The starting design was a 90-residue minibinder modelled against a Uma2 family endonuclease from Pyxidicoccus.

Target sequence: MSSELTSAFQAFPGRRWTAEEYDALVRSGILAEDERVELLEGALVPMTPPGPAHTNLIARLTMALAVASQGKALVSPQSPLSCGDSRPQPDLAVLPLSEDREDRLPRKALLVVEVADSSLARDRLKSAIYARAGIPEYWLVDVAARTVEVHTEPTARRDARYRTVHLLGVEDTLTTPALPKLKLPLGTLFGRGRH

Starting binder sequence: MRRSKYYAVVADEDGNVILGAELDTETRRARVRLPGREIREYRYSIEGDTVTFTNIDTGEVYEVEADPANQSDLILLYLFVKAVLRAARQ

Structure prediction before any mutation:
Amino acid sequence: MSSELTSAFQAFPGRRWTAEEYDALVRSGILAEDERVELLEGALVPMTPPGPAHTNLIARLTMALAVASQGKALVSPQSPLSCGDSRPQPDLAVLPLSEDREDRLPRKALLVVEVADSSLARDRLKSAIYARAGIPEYWLVDVAARTVEVHTEPTARRDARYRTVHLLGVEDTLTTPALPKLKLPLGTLFGRGRH
Amino acid sequence: MRRSKYYAVVADEDGNVILGAELDTETRRARVRLPGREIREYRYSIEGDTVTFTNIDTGEVYEVEADPANQSDLILLYLFVKAVLRAARQ
């Protein structure tokens, strides 16, 4: 639990939203089609619609990951994952084919990707959620900085985090054990045109 | 088992809390706190498809529509939160 979430709970003693309660809210149909809300460690987090640069970068990543998967993994765009008591909606997830199911949300991912205009506090909250879920690799793509943070070696403890973080820039090539065929030059990903 | 009190915390995408809320179904009261602000308390009533939240101190009113078949305690709490968030954006 982040310190800011803990402070809010001190103002109103009681329970956080459970995953079951959040799932019931979703099933009720009360959320509008353009209204997206994540459940992150018991807090409701409304999602801001992405801008053009963010959207285009997600599209480029989707194509690169899908091509590299060669049908041996599922590339899931902007869809919820079941991460314990959280229901994050990462920009992209690479799932083992065993998670291509119709009876429940995916519980496992080989890789999760978040594309952000700013990389600060939200990434710490989601990073902890993904690490606690045992997701082996997490990418934080910073649109403005034109960098990718590659987080690996998740801990399984209460203070879950990734033990290793590598920062990649436009001169680097992005690879992952999750998709052995992927070789993605970041200069290509971020483009060389105007921004 | 049904609880008499329900709670919500809303945060932005950076993890900063933007409100905390409580719904008390026994007293039909709703309370909210925005960062740096005092707790505000509303009473609520349901008339058909209209749920009305009235601030007990100021008389400020939020009216929200909900299908009578879709008025569970969790939905009432969410509708209150949504009304507060919408008003705070003004």
């Amino acid at each position: 639990m982040s310190s800011e979430l803990t402070s809010a709970f001190q103002a109103f003693p009681g329970r956080r939203w459970t995953a079951e309660e959040y799932d019931a809210l979703v099933r009720s149909g009360i959320l509008a089609e353009d209204e997206r809300v994540e459940l992150l460690e018991g807090a409701l987090v409304p999602m801001t619609p992405p801008g053009p640069a963010h959207t285009n970068l997600i599209a480029r990543l989707t194509m690169a990951l899908a091509v590299a998967s060669q049908g041996k993994a599922l590339v899931s765009p902007q869809s919820p994952l079941s991460c314990g008591d959280s229901r994050p909606q990462p920009d992209l997830a690479v799932l083992p084919l065993s998670e291509d199911r119709e009876d429940r949300l995916p519980r496992k991912a080989l890789l999760v990707v978040e594309v952000a205009d700013s990389s600060l506090a939200r990434d710490r909250l989601k990073s902890a959620i993904y690490a606690r879920a045992g997701i082996p690799e997490y990418w934080l793509v910073d649109v403005a900085a034109r960098t990718v943070e590659v987080h690996t070696e998740p801990t399984a403890r209460r203070d879950a985090r990734y033990r290793t973080v590598h920062l990649l820039g436009v001169e680097d090539t992005l690879t992952t054990p999750a998709l052995p065929k992927l070789k993605l030059p970041l200069g290509t990903l971020f483009g060389r045109g105007r921004h | 088992m049904r609880r008499s009190k329900y709670y919500a915390v809303v945060a932005d995408e950076d993890g900063n809390v933007i409100l905390g809320a409580e719904l008390d179904t026994e007293t039909r009261r709703a309370r909210v706190r925005l960062p740096g602000r005092e707790i505000r308390e509303y009473r609520y009533s349901i008339e058909g498809d209209t749920v009305t939240f009235t601030n007990i101190d100021t008389g400020e009113v939020y009216e929200v529509e909900a299908d009578p078949a879709n008025q569970s305690d969790l939905i009432l709490l969410y509708l209150f939160v949504k009304a507060v968030l919408r008003a705070a954006r003004q």

The binder's first strand paired with the backbone of target Leu44, while its second and third strands lay against the target's N-terminal region, including Phe12. Its helix covered a largely hydrophobic patch formed by target Trp17, Leu25, Ile30 and Leu31. However plausible, all structures and binding effects described here were computed, not measured.

## Step 1

Val10Phe, Ala11Gly, Glu13Ile and Arg31Lys were combined. Binder Val10 had rested on target Leu44 and Pro46, Ala11 had paired with target Leu44, Glu13 had formed a salt bridge with target Arg122, and Arg31 had grazed target Phe12. Predicted affinity decreased sharply, and no reliable binding mode emerged. Crowding and loosening the pairing strand while removing a charge may have contributed.

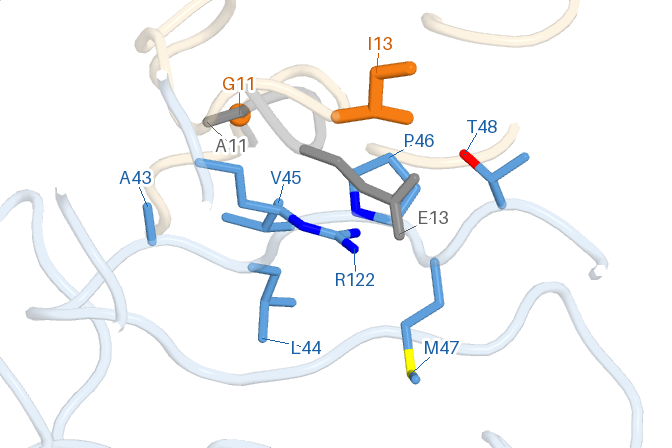
Glu13Ile and Ala11Gly near target Leu44 and Arg122, with old side chains gray, new ones orange and target residues blue. Each close-up shows one of several predicted models, with close polar atoms joined by dashes; a bond that most other predictions lack is treated as absent in the text.

## Step 2

Val17Glu replaced a second-strand residue touching target Glu4, Leu5 and Ala8, and Arg33Ala shortened a third-strand residue lying on target Phe12. Predicted binding improved, and this variant became the baseline, the best design so far and the parent for further mutations. Binder Glu17 formed a salt bridge with target Arg16, and Ala33 fitted against target Phe9 and Phe12. Either charge pairing or closer nonpolar packing could have helped.

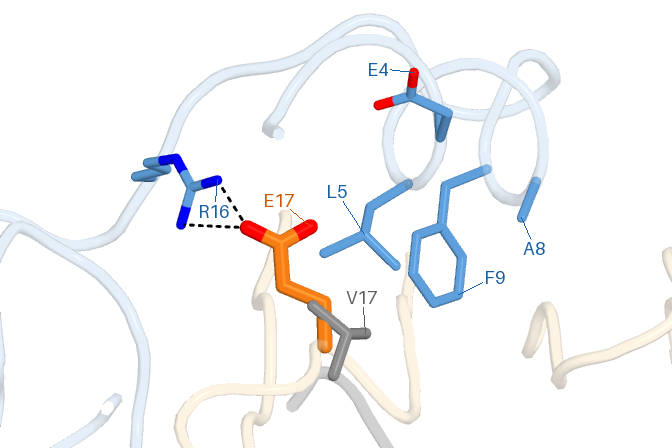
Val17Glu beside target Leu5, Ala8 and Arg16.

## Step 3

Glu13Asp shortened a loop residue that now touched target Met47, hydrogen-bonded to the backbone and side chain of target Thr48, and paired with target Arg122. The calculation strongly disfavored it. Aspartate kept the salt bridge and side-chain hydrogen bond but lost the packing and the backbone bond, suggesting that reach mattered even with charge conserved.

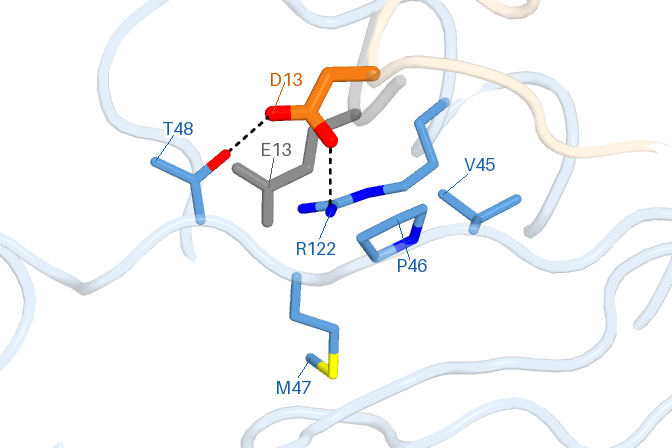
Glu13Asp near target Met47, Thr48 and Arg122.

## Step 4

Ala11Lys, Glu13Asp, Glu17Val and Lys82Arg altered the backbone partner of target Leu44 and the salt-bridge partners of target Arg122, Arg16 and Glu35, respectively. The modelled interaction became much weaker. Binder Lys11 and Arg82 preserved their predecessors' bonds, but Asp13 lost target Thr48 and Val17 made no lasting contact. Glu13Asp, already costly alone, offered a likely partial explanation.

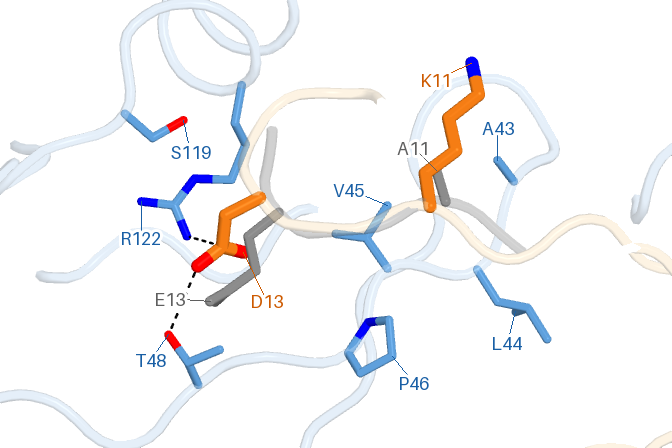
Glu13Asp and Ala11Lys with target Ala43, Leu44, Thr48 and Arg122.

## Step 5

Glu17Gly removed the side chain that touched target Leu5 and paired with target Arg16. Predicted binding was reduced. Glycine only skimmed target Leu5, Ala8 and Phe9. The missing salt bridge was a likely cause, perhaps compounded by a more flexible strand.

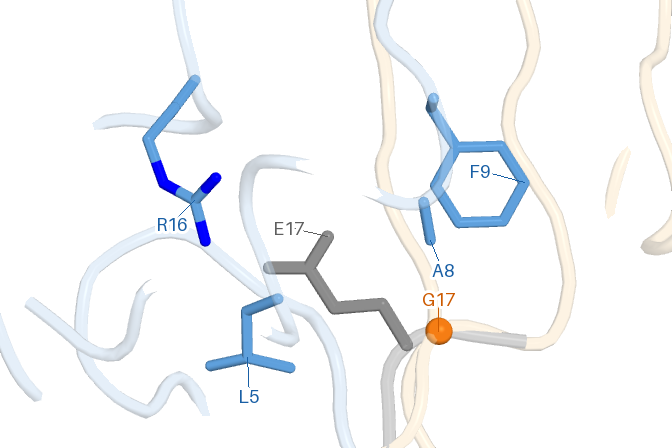
Glu17Gly near target Leu5, Phe9 and Arg16.

## Step 6

Glu17Lys reversed the charge of the same partner of target Arg16. It was predicted to destabilize the complex. Lysine lay against target Phe9 but formed no salt bridge, implying that a long side chain could not substitute for a negative charge here.

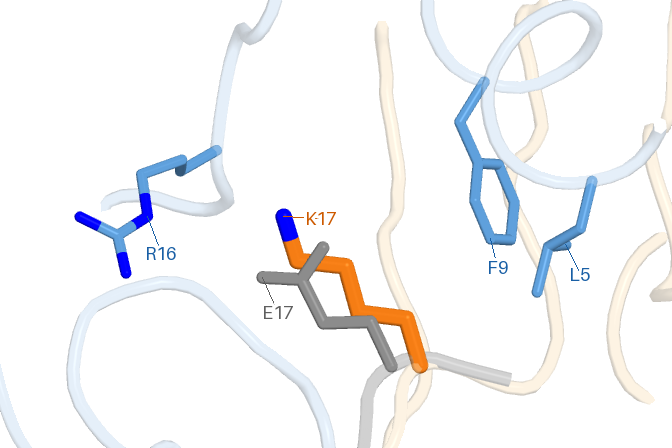
Glu17Lys with target Leu5, Phe9 and Arg16.

## Step 7

Asp14Tyr, Glu22Lys, Ala33Val and Arg37Thr came together. Binder Asp14 had hydrogen-bonded to target Ser119, Glu22 and Ala33 had contacted target Phe12, and Arg37 had brushed target Ala8. Predicted affinity decreased substantially. Binder Tyr14 met target Leu120 and Val33 met target Leu5 and Phe9, but neither position 22 nor 33 still held target Phe12. Uncovering that ring and losing the hydrogen bond may both have been costly.

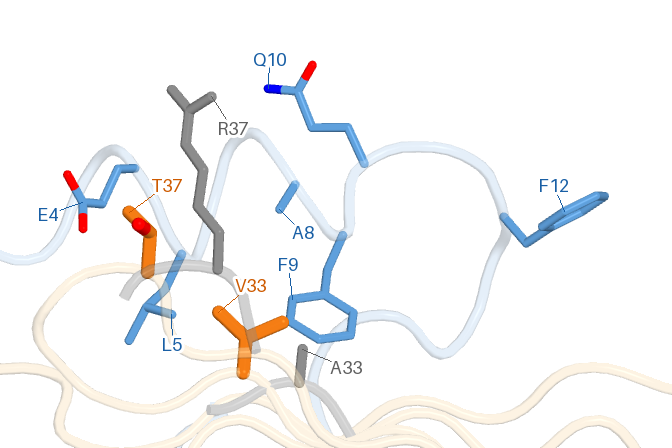
Ala33Val and Arg37Thr near target Glu4, Leu5, Phe9 and Phe12.

## Step 8

Tyr78His changed a helix residue that nestled among target Trp17, Leu25, Leu31 and Leu44 and hydrogen-bonded to target Glu35. Predicted binding was greatly reduced. Histidine retained the hydrogen bond but no longer reached target Trp17 or Leu44. The smaller, more polar ring probably filled this hydrophobic site poorly.

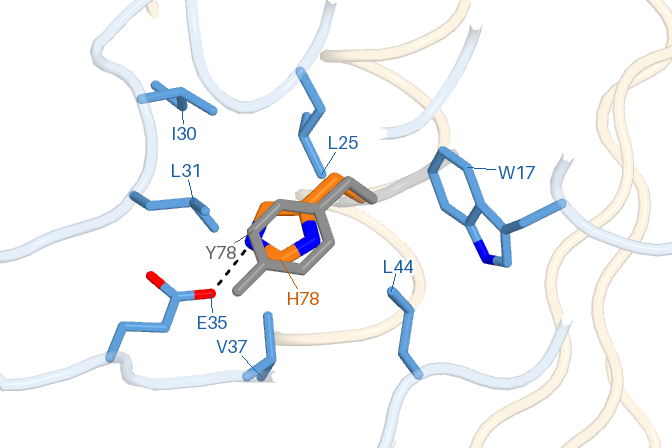
Tyr78His among target Trp17, Leu25, Leu31, Glu35 and Leu44.

## Step 9

This step introduced Ala8Gly, Glu17Val, Gly20Ile and Leu74Val. Binder Ala8 and Leu74 had touched target Trp17, Glu17 had paired with target Arg16, and Gly20 had lain just beside target Phe9 and Phe12. The set was heavily disfavored by the calculation, which could not place the binder reliably. The lost charge or crowding by isoleucine might have been responsible, but the effects could not be separated.

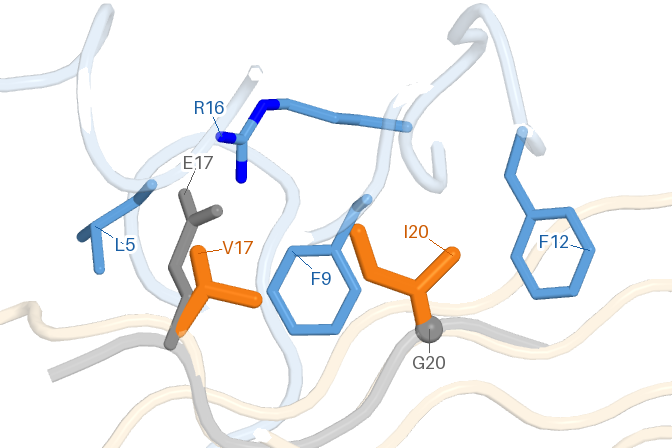
Gly20Ile and Glu17Val, overlaid on the baseline pose, near target Phe9, Phe12 and Arg16.

## Step 10

Ala11Asp changed a strand partner of target Leu44, while Leu77Gln, Leu85Thr and Arg89Asn changed helix residues in slight contact with target Trp17 or Pro46. The modelled interaction weakened greatly, leaving the binder's position uncertain. A charge beside the nonpolar target strand, or a helix stripped of two leucines, may have been poorly tolerated.

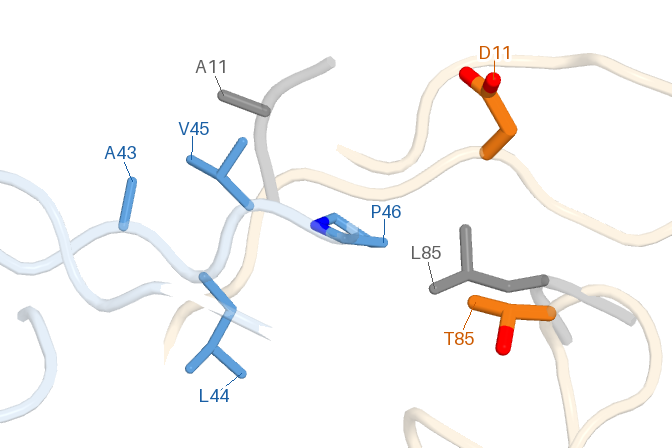
Ala11Asp and Leu85Thr, superimposed on the baseline pose, beside target Leu44 and Pro46.

## Step 11

Ala8Gly alone removed a first-strand methyl group that rested on target Trp17. Predicted affinity increased, and the mutation joined the baseline. Glycine made little contact itself, but the backbone hydrogen bond to target Trp17 moved from binder Tyr7 to Val9. Binder Leu74 and Tyr78 gained packing against target Leu25 and Ile30, respectively, although Tyr78 lost its hydrogen bond to target Glu35. The freed space apparently let strand and helix settle more snugly.

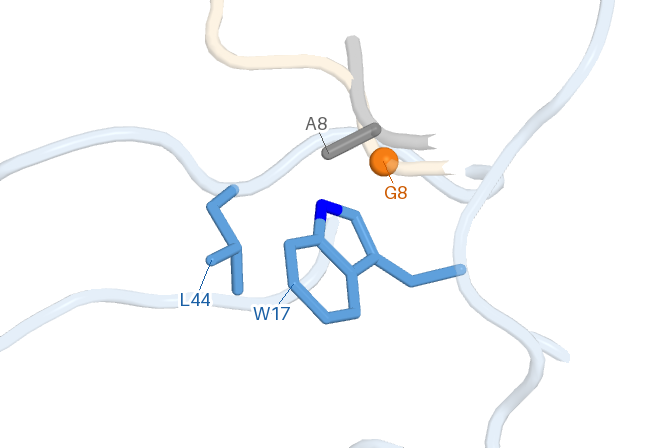
Binder Ala8Gly beside target Trp17 and Leu44.

## Step 12

Tyr7Gln, Gly20Ala, Glu38Pro and Asn70Leu were applied together. Binder Tyr7 had lain on target Phe12 and Arg15, Gly20 had grazed target Phe9 and Phe12, Glu38 had lacked a stable contact, and Asn70 had bonded to the backbone of target Ser28. The combination was predicted to stabilize the complex, and all four were carried forward.

Binder Gln7 hydrogen-bonded to the backbone of target Gly14 and Arg15, Ala20 packed against target Phe9, Phe12 and Arg15, and Val9 gained a backbone bond with target Arg15. Binder Pro38 and Leu70 made little or no contact. Extended hydrogen bonding and a filled gap were plausible reasons, though no mutation was tested alone.

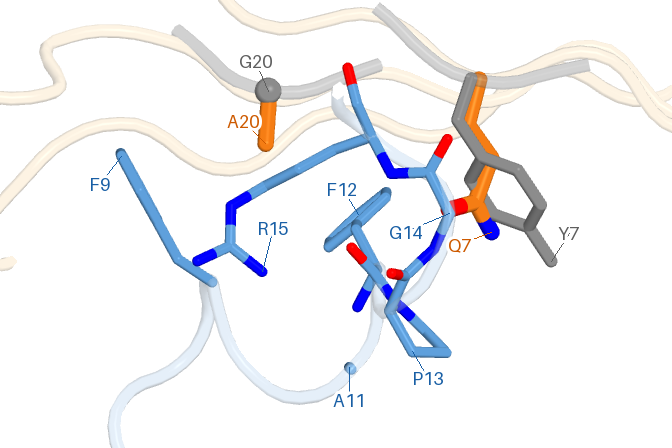
Tyr7Gln and Gly20Ala with target Phe9, Phe12, Gly14 and Arg15.

## Step 13

Ala21Glu, Arg31Lys and Val32Ile altered strand residues near target Phe12, of which Arg31 also bonded to the backbone of target Ala11. Lys82Glu simultaneously reversed the helix charge paired with target Glu35. Predicted binding fell steeply, with no dependable arrangement of the complex. Repulsion from target Glu35 was one possible cause, and disturbance of the binder's sheet another.

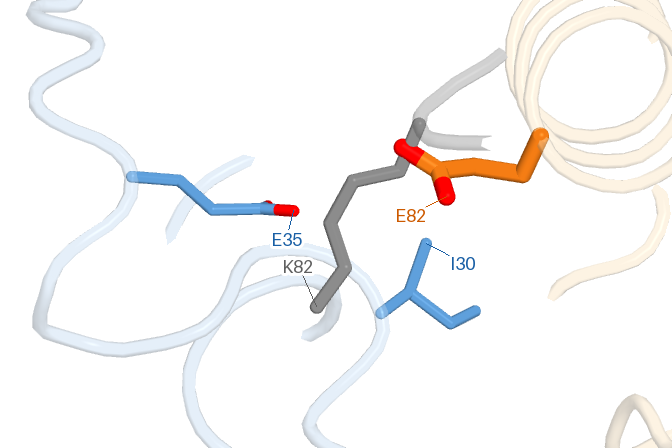
Lys82Glu near target Ile30 and Glu35.

## Step 14

Gln7Tyr, Gly8Ala and Glu17Val restored starting residues at positions facing target Gly14 through Trp17, and Leu74Pro replaced a helix contact with target Trp17, Glu21 and Leu25. The calculation strongly disfavored the variant and gave no trustworthy binding mode. The reversions presumably undid earlier gains, and proline may have distorted the helix.

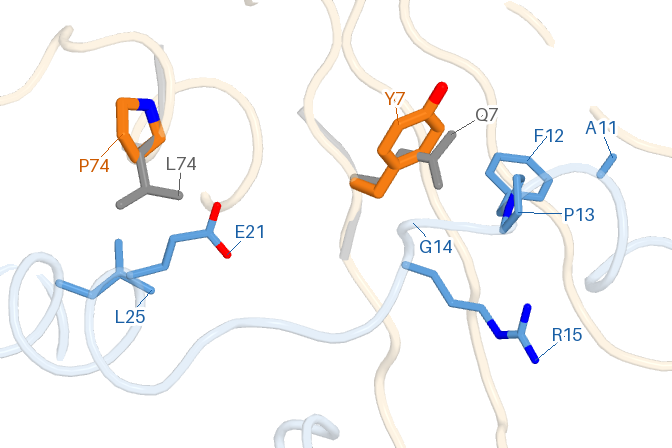
Gln7Tyr and Leu74Pro, laid onto the baseline pose, near target Gly14, Arg15, Glu21 and Leu25.

## Step 15

Val10Ala, Glu13Phe, Ile18Glu and Ala33Ile were combined. Binder Val10 had touched target Leu44 and Pro46, Glu13 had linked target Thr48 and Arg122, Ile18 had brushed target Phe9, and Ala33 had fitted against target Ala8, Phe9 and Phe12. Predicted affinity decreased markedly. Binder Phe13 met target Val45 and Arg122 without polar bonds, Ala10 and Glu18 scarcely reached the target, and Ile33 kept only target Phe12. Losses in both bonding and packing probably contributed.

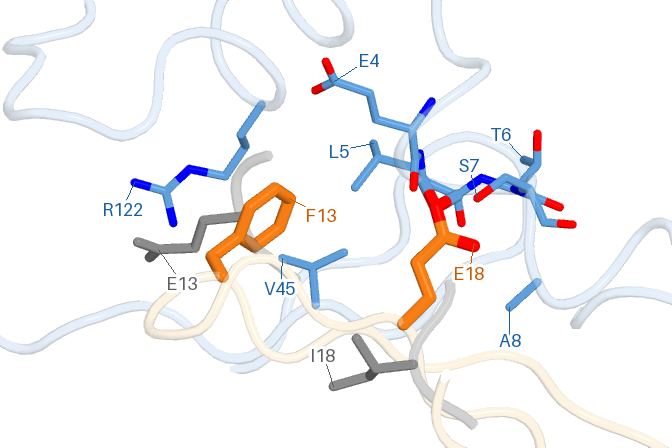
Glu13Phe and Ile18Glu with target Leu5, Val45 and Arg122.

## The resulting design

The design from step 12 was best overall, with far stronger predicted binding than the start. It carried Tyr7Gln, Ala8Gly, Val17Glu, Gly20Ala, Arg33Ala, Glu38Pro and Asn70Leu, and its interface was modelled with confidence.

Final binder sequence: MRRSKYQGVVADEDGNEILAAELDTETRRARVALPGRPIREYRYSIEGDTVTFTNIDTGEVYEVEADPALQSDLILLYLFVKAVLRAARQ

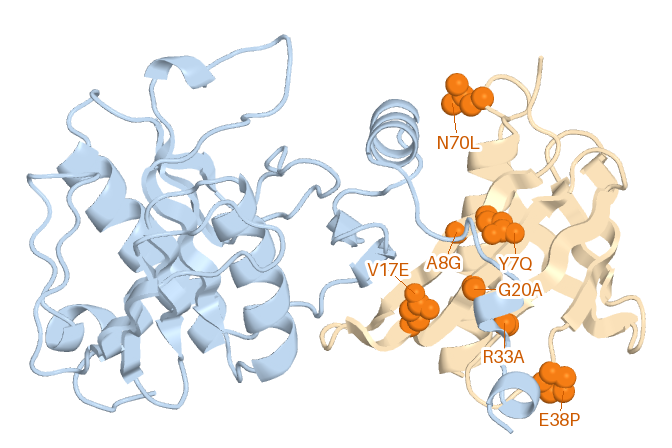
The final complex, with the target pale blue, the binder pale orange and side chains differing from the start as orange spheres.

The predictions favored a binder strand whose Val9 and Ala11 paired with the backbone of target Leu44, with glycine at position 8 leaving room beside target Trp17. Single mutations supported a full-length glutamate at 13 for target Thr48 and Arg122, a negative charge at 17 near target Arg16, and a large aromatic ring at 78 for the hydrophobic patch. Evidence from combinations was less direct, but pointed to glutamine at 7, alanines at 20 and 33 against the target's phenylalanines, and retention of Val10, Leu74 and Lys82. The calculation disfavored shortening binder Glu13, removing or reversing the charge at 17, and shrinking Tyr78 to histidine, as well as combinations that put proline in the helix or an acid opposite target Glu35.